Client: My target is an HPr domain-containing protein from Paenibacillus, possibly just one domain: MLKKEQIIHFNQGLHLRPSNMIAYEARKFESDIRLSCNGKVADCKSALSLLQLGAQNGSTIGITVKGEDEAEAMNAILRILT

My starting antibody Fv is: VH: QVQLTESGPGLVAPSQSLSITCTVSGFSQTTYTEHWVRQPPGKGLEWLVVILSNGSAAYNSALKSRLSISKDNSKSQVFLKMNSLQTDDTAMYYCARDYDDVYWGQGTTLTVSS VL: DIELTQSPATLSVTPGDSVSLSCRASQSILDFLHWYQQKSHESPRLLIKYGDLLESGIPSRFSGSGSGTDFTLSINSVETEDFGMYFCQQTAEVPLTFGGGTKLEIK

The predicted pose of the binder on its target:
Amino acid sequence: MLKKEQIIHFNQGLHLRPSNMIAYEARKFESDIRLSCNGKVADCKSALSLLQLGAQNGSTIGITVKGEDEAEAMNAILRILT
Amino acid sequence: QVQLTESGPGLVAPSQSLSITCTVSGFSQTTYTEHWVRQPPGKGLEWLVVILSNGSAAYNSALKSRLSISKDNSKSQVFLKMNSLQTDDTAMYYCARDYDDVYWGQGTTLTVSS
Amino acid sequence: DIELTQSPATLSVTPGDSVSLSCRASQSILDFLHWYQQKSHESPRLLIKYGDLLESGIPSRFSGSGSGTDFTLSINSVETEDFGMYFCQQTAEVPLTFGGGTKLEIK
């Protein structure tokens, strides 16, 4: 299990477009990927789940990844969030 | 078991407003999205709106000026309102909930007629 | 808005036949395409998520394929309970539009 935090820089926050791109990338991996923000936890493979975080530009996102491909999955998610 | 139940007025005159309630039971998750979808008799499905568990919403732009959605988490209810009804708003109205699986209600019929 | 075009509008088949239903998007939606079945007087039922992910409880004779703009729902050896309407839906952008549907009927 890998855990990291990342500040996001999406001008309008985690709205549908960035959430779709994150979820699409996340679904390439077998690992379980969770994002957290504002006291909520979302399935990173679901764009609608990600929208529920209410993450704004400059928010700190917690990332938890567990699985056989967790290192590759974490790197891919960090690239999208950076 | 999860159940979604739509309730509404059934019959409404043109130019009036619709208010439909979706009540969810048997569901322990507090993080969810809820959609409203309508289907005119003998026709296809038209997506109307989604509301997130945090209360934010996204609307079908063709209907945005006439739609509003809100929720009461303490009662597990979501409310759809539509203004300025016309006869072509006659349809079956469904709520559907999406989190881990997708659950649909049975629908409630709205007829807009003089 | 993203338009989804389903073809054919009607498919008349005998039980045991294998069929393919088409859904074409007006622009790339990656894999954000989902398939529903709707039988007469019933609510829609989700069959396939994300182009090819079979939902729990859906028979393995159903499968999905495609990405981008061209998507296919396949039914291997149609059963009598499979007759009804089939809709595709995209969730890439709002409004989350549905296709016009394909009617699968007995012939």

How does it sit?

Consultant: The structures and effects I describe are a model's predictions, plausible but not measured. H: and L: mark the heavy and light chains, each numbered sequentially, and target residues have no prefix.

H:T33 and H:L52 cover a helical patch of L48, L51 and Q52, while H:S53 and the H:Y32 backbone hydrogen-bond to Q52. L:L30, L:D31, L:F32 and L:Y50 lie along another helical stretch, bearing N20, M21, Y24 and R27. L:D31 forms a salt bridge with R27, and the backbones of L:T91 and L:A92 hydrogen-bond to N20.

Client: What about H:T33->V/L:A92->F? The threonine touches L48 and Q52, and the alanine has that bond to N20.

Consultant: This mutant is predicted to be helpful and becomes the working design. L:F92 keeps the bond and reaches R17 and M21, L:E93 gains a salt bridge with R17, and H:V33 rests on L48. More buried nonpolar surface probably helps, though neither mutation can be credited alone.

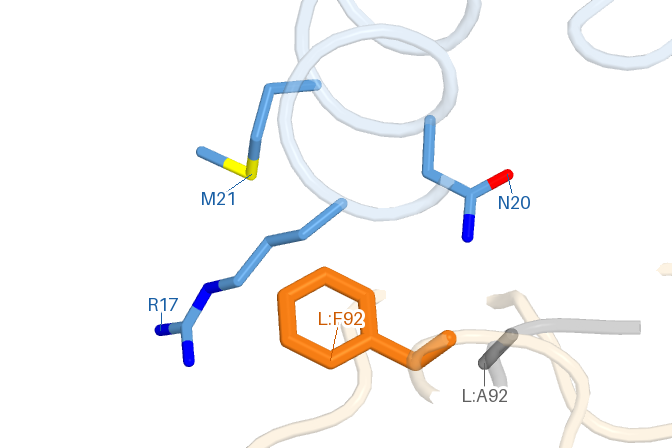
L:A92->F beside R17, N20 and M21, with the old side chain gray, the new one orange and target residues blue. Throughout, dashed lines are the polar contacts of just the one model drawn; the discussion ignores those that don't recur across predictions.

Client: And H:N54->F/L:D31->F? The asparagine grazes K40 and Q52, while the aspartate lies against Y24 and pairs with R27.

Consultant: The calculation strongly disfavors it, so neither is kept. No reliable pose emerges, which leaves the removal of the charge facing R27 as only a possible cause.

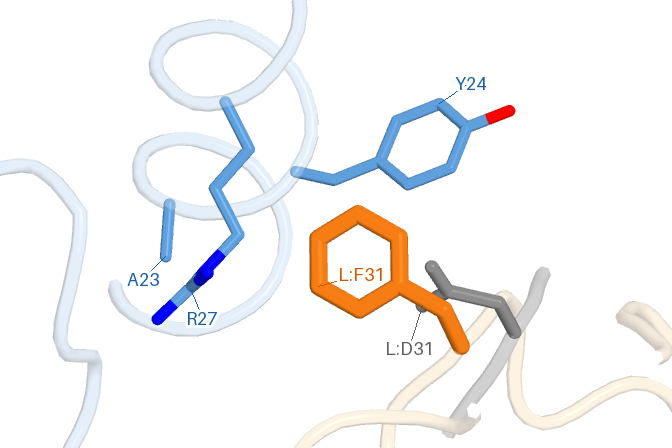
L:D31->F with A23, Y24 and R27.

Client: How does H:T31->I/H:S53->N fare? Both old residues meet Q52, the serine through a hydrogen bond.

Consultant: It is favored, and both mutations carry forward. The backbones of H:T30, H:I31 and H:N53 now hydrogen-bond to Q52, and H:V33 touches it too. The new side chains may work indirectly, by positioning the loops.

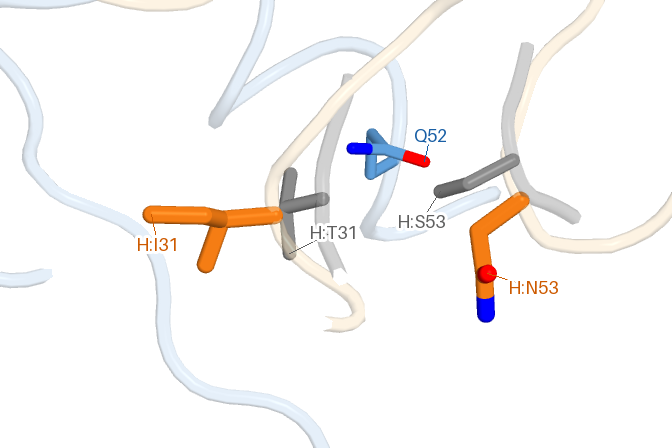
H:T31->I/H:S53->N around Q52.

Client: What of H:I31->F/H:Y32->L? The isoleucine's backbone bonds to Q52, which the tyrosine now only brushes.

Consultant: That is predicted to be harmful, and the working design stands. H:F31 leans on Q52, and H:L32 has no stable contact. H:N54 gains a bond to Q52's backbone, but those from H:T30, H:I31 and H:N53 disappear, suggesting the loops fit less well.

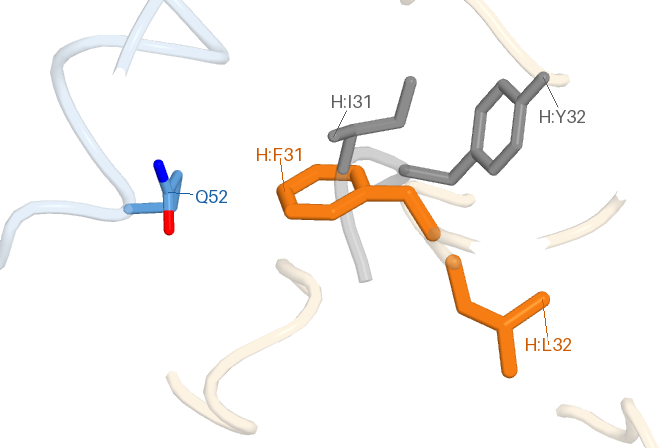
H:I31->F/H:Y32->L around Q52.

Client: Consider H:L52->H/L:F32->Q. The leucine sits against L51, the phenylalanine against N20 and Y24.

Consultant: It is strongly disfavored and is dropped. H:H52 bonds to L48's backbone and touches Q52 instead of L51, while L:Q32 keeps only N20. Two backbone bonds to Q52 also go. Polar replacements probably compensate poorly for the lost nonpolar contact.

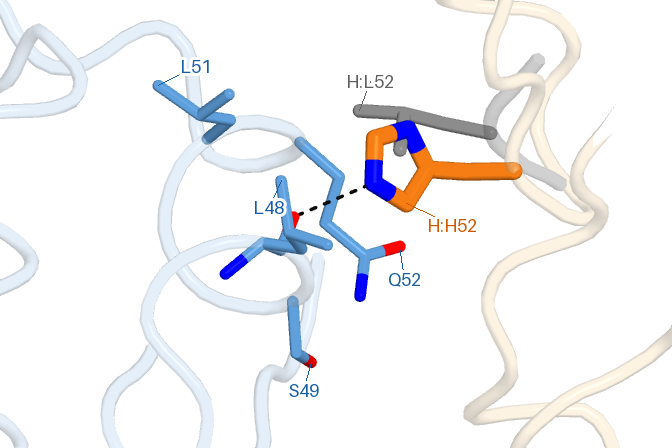
H:L52->H near L48, S49, L51 and Q52, with the old binder overlaid on the new pose.

Client: And H:D98->R/L:F92->L? The aspartate contacts L48, and the phenylalanine covers R17 and M21 while bonding to N20.

Consultant: The pair is predicted to be harmful, so neither stays. H:R98 hardly reaches L48. L:L92 holds N20 but gives up R17 and M21, and two backbone bonds to Q52 vanish. Either mutation could be responsible.

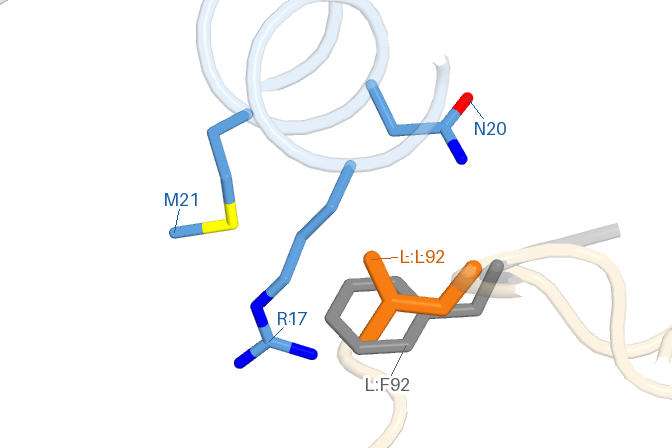
L:F92->L beside R17, N20 and M21.

Client: What about H:D98->R/L:L96->F? That is the same aspartate on L48, plus a leucine that skims L16.

Consultant: The calculation disfavors this too, and it is set aside. L:F96 settles against L16, but the same L48 contact and Q52 bonds are lost. The repetition points toward the long, positive arginine, though it never appears alone.

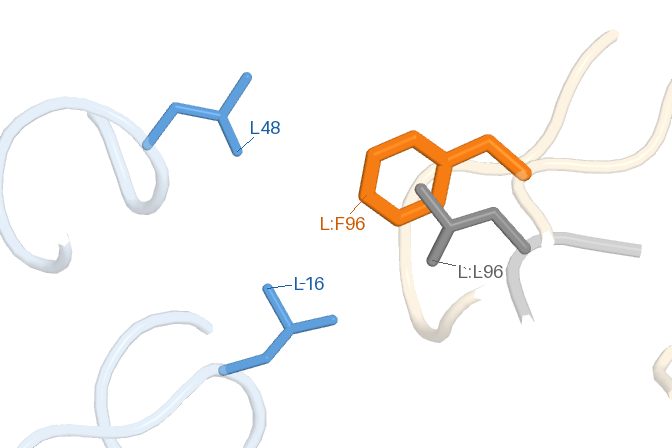
L:L96->F with L16 and L48.

Client: How about H:A58->Y/L:V94->F? The alanine has no lasting contact, and the valine just grazes L16.

Consultant: This is favored and becomes the working design. Both rings reach L51, and L:F94 also covers L16. Filling unused space beside these leucines probably outweighs losing the H:T30 bond to Q52.

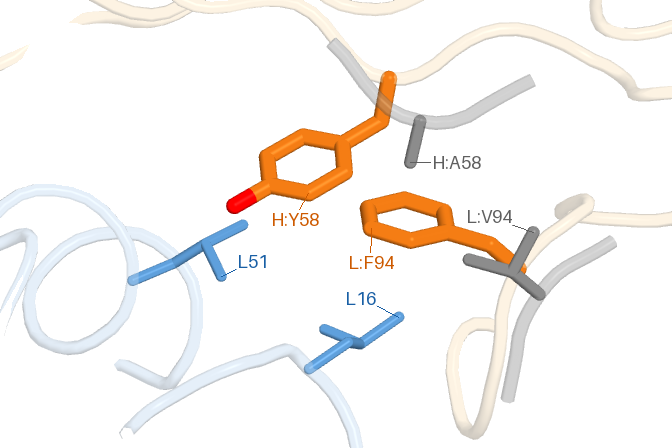
H:A58->Y/L:V94->F beside L16 and L51.

Client: And H:V33->N/L:D31->A? The valine touches L48 and Q52, and the aspartate meets Y24 and R27.

Consultant: It is predicted to be very harmful and is not kept. L:A31 retains Y24 but cannot form the salt bridge. H:N33 scarcely meets L48, H:D98 loses it, and two backbone bonds to Q52 go. Both charge pairing and nonpolar packing seem to suffer.

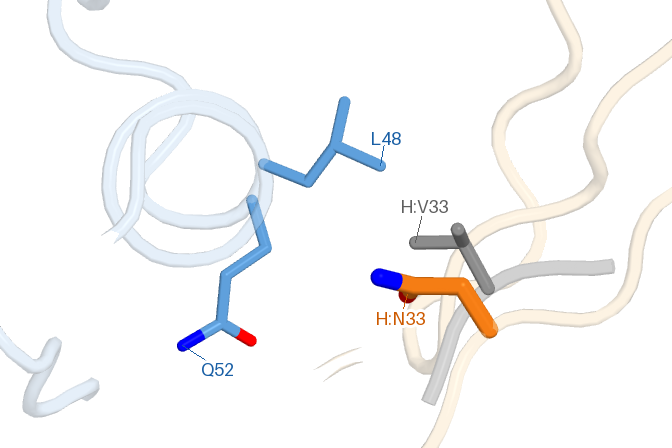
H:V33->N with L48 and Q52.

Client: What happens with H:D98->S/L:D31->L? The first aspartate rests on L48, the second on Y24 while pairing with R27.

Consultant: The calculation strongly disfavors it, so both aspartates stay. H:S98 only brushes L48, and L:L31 touches Y24 without the salt bridge. A larger nonpolar side chain apparently cannot stand in for the charge, though the serine may contribute.

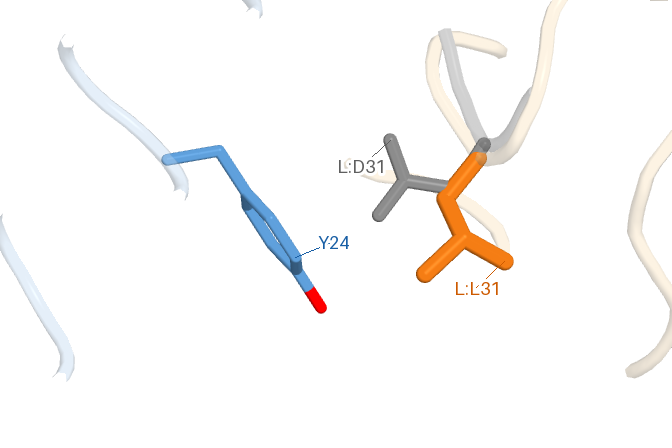
L:D31->L beside Y24, with the old binder overlaid on the new pose.

Client: Take H:I31->K/H:Y99->S. The isoleucine bonds to Q52 through its backbone, and the tyrosine covers S46 and S49.

Consultant: That mutant is predicted to be harmful and is discarded. H:K31 bonds to V41's backbone instead, H:S99 makes no consistent contact, and H:D98 loses L48. Serine is probably too short to replace the ring, and lysine may draw its loop away from Q52.

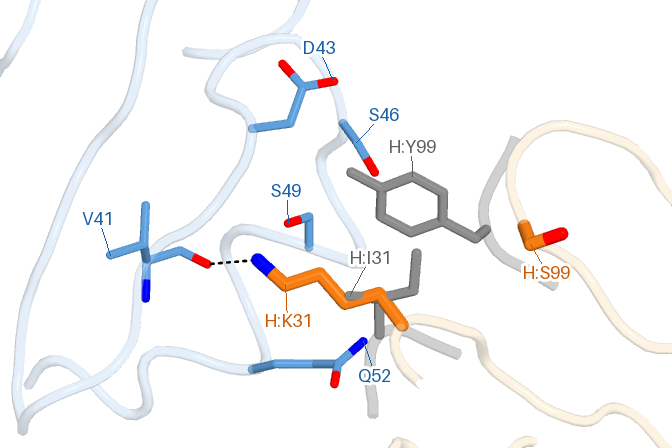
H:I31->K/H:Y99->S with V41, D43, S46, S49 and Q52.

Client: And H:L52->F/L:D31->V? The leucine contacts L51 and Q52, and the aspartate Y24 and R27.

Consultant: It is strongly disfavored, leaving the working design unchanged. The pose shifts, with H:F52 adding L48 and H:D100 pairing with R27, while L:V31 keeps only Y24. H:N53 loses its Q52 bond and L:L30 loses M21. The substitute salt bridge seems not to repay the disturbance.

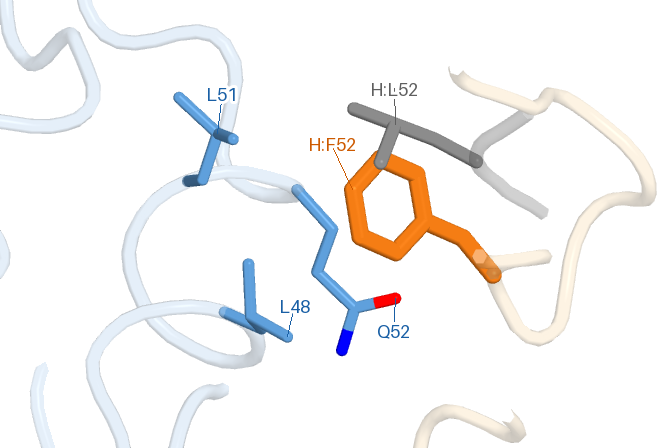
H:L52->F among L48, L51 and Q52.

Client: What about L:D31->E/L:Y50->K/L:F92->L? The aspartate meets Y24 and R27, the tyrosine R27, and the phenylalanine R17, N20 and M21.

Consultant: It is predicted to be harmless, but brings no gain and is not adopted. L:E31 preserves the salt bridge and Y24 contact, and L:L92 keeps R17 and the N20 bond. L:K50 puts a positive charge near R27, which the retained acid may help offset.

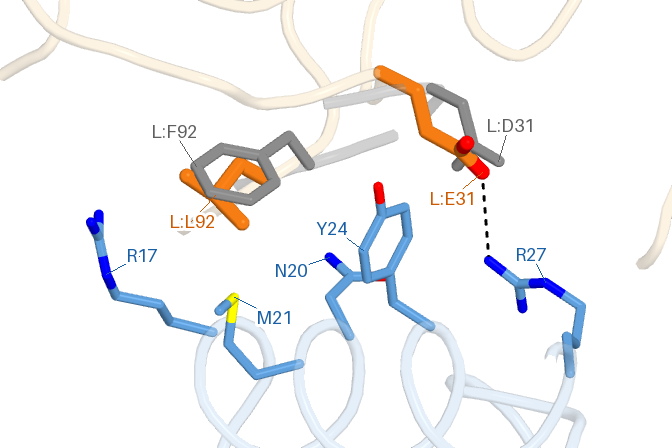
L:D31->E/L:F92->L with R17, N20, M21, Y24 and R27.

Client: How does H:I31->L/L:F32->V/L:F92->M do? The isoleucine bonds to Q52, L:F32 touches N20 and Y24, and L:F92 meets R17, N20 and M21.

Consultant: The calculation favors it, and all three join the working design. H:L31 keeps the Q52 bond, L:V32 touches only N20, and L:M92 lies against R17 and N20 with its backbone bond intact. H:Y58 and L:F94 both gain H15. Replacing two rigid rings may let the binder settle toward H15, but the individual effects cannot be separated.

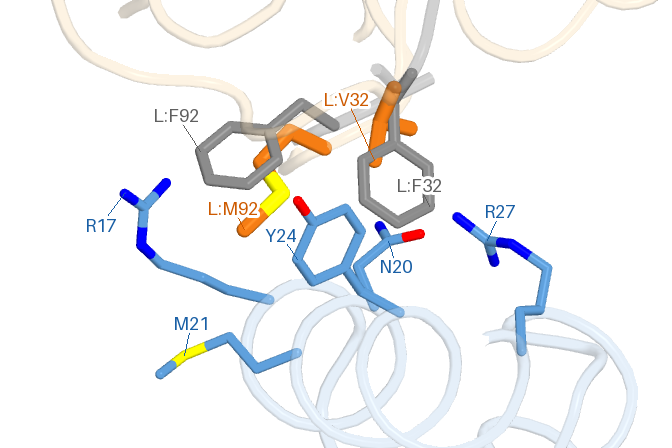
L:F32->V/L:F92->M with R17, N20, M21, Y24 and R27.

Client: And H:L52->I/L:Y50->F? The leucine lies on L51 and Q52, the tyrosine on R27.

Consultant: This is predicted to be harmful and is left out. Both replacements keep those contacts, and H:N54 bonds to Q52's backbone, yet H:L31 and H:N53 lose their Q52 bonds and H:Y58 loses H15. Isoleucine's branching near the backbone may nudge the loop, though the missing tyrosine hydroxyl could also matter.

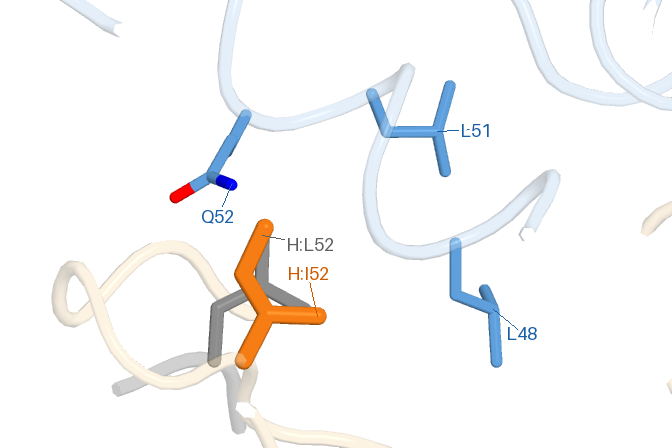
H:L52->I near L48, L51 and Q52, with the old binder overlaid on the new pose.

Client: What of H:L31->N/H:L52->S? The first leucine's backbone bonds to Q52, and the second leucine touches L51 and Q52.

Consultant: It is disfavored, so both leucines remain. H:N31 hydrogen-bonds to S49 and Q52, and H:Y32 and H:N54 add bonds to Q52. However, H:S52 loses L51, H:N53 its Q52 bond, H:Y58 its H15 contact and H:Y99 its S49 contact. New polar bonds, which compete with water, probably cannot repay that packing.

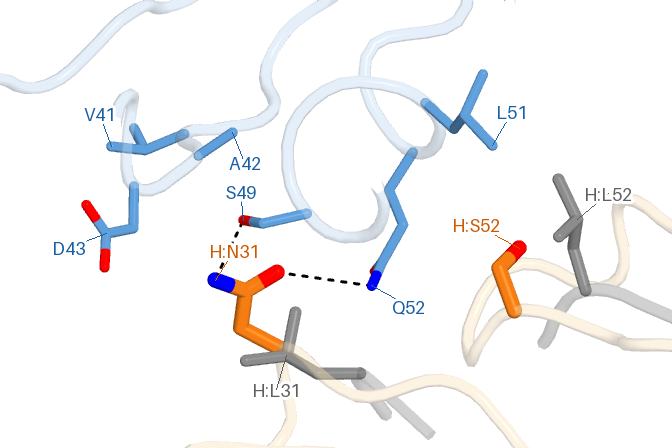
H:L31->N/H:L52->S with V41, A42, D43, S49, L51 and Q52.

Client: Which design comes out best?

Consultant: The working design with H:T31->L/H:T33->V/H:S53->N/H:A58->Y/L:F32->V/L:A92->M/L:V94->F. The calculation strongly favors it over the start and is confident in its interface.

Its sequence is: VH: QVQLTESGPGLVAPSQSLSITCTVSGFSQTLYVEHWVRQPPGKGLEWLVVILNNGSAYYNSALKSRLSISKDNSKSQVFLKMNSLQTDDTAMYYCARDYDDVYWGQGTTLTVSS VL: DIELTQSPATLSVTPGDSVSLSCRASQSILDVLHWYQQKSHESPRLLIKYGDLLESGIPSRFSGSGSGTDFTLSINSVETEDFGMYFCQQTMEFPLTFGGGTKLEIK

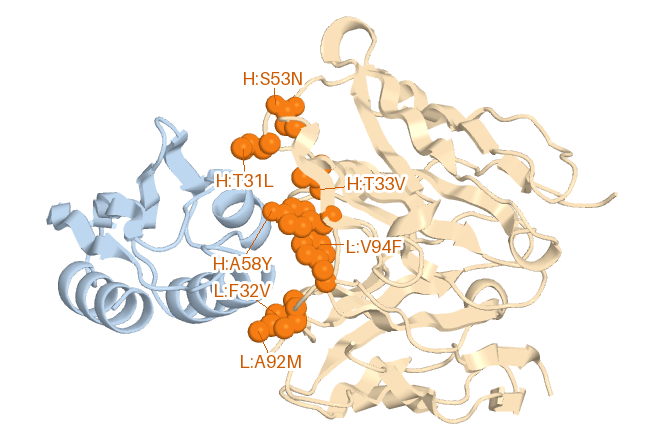
The final complex, with the target pale blue, the binder pale orange and side chains that differ from the start as orange spheres.

Client: So what does this target want from a binder?

Consultant: The mutations come in groups, so preferences at single positions are inferences. Around L48, L51 and Q52, the predictions favor aliphatic side chains at H:L31, H:V33 and H:L52, with the backbones of H:L31 and H:N53 bonding to Q52. They favor aromatic rings at H:Y58 and L:F94 over H15, L16 and L51, and keeping H:D98 against L48 and H:Y99 over S46 and S49.

On the other helical stretch, they favor an acid at L:31 facing R27. Every mutant lacking it is strongly disfavored, while glutamate is tolerated. They also favor backbone bonds to N20, a sizeable nonpolar residue at L:92 beside R17, and L:E93 paired with that arginine. Valine can suffice at L:32.

The predictions argue against arginine at H:98, replacing H:L52 even conservatively, and trading nonpolar packing for polar side chains, even when extra hydrogen bonds appear.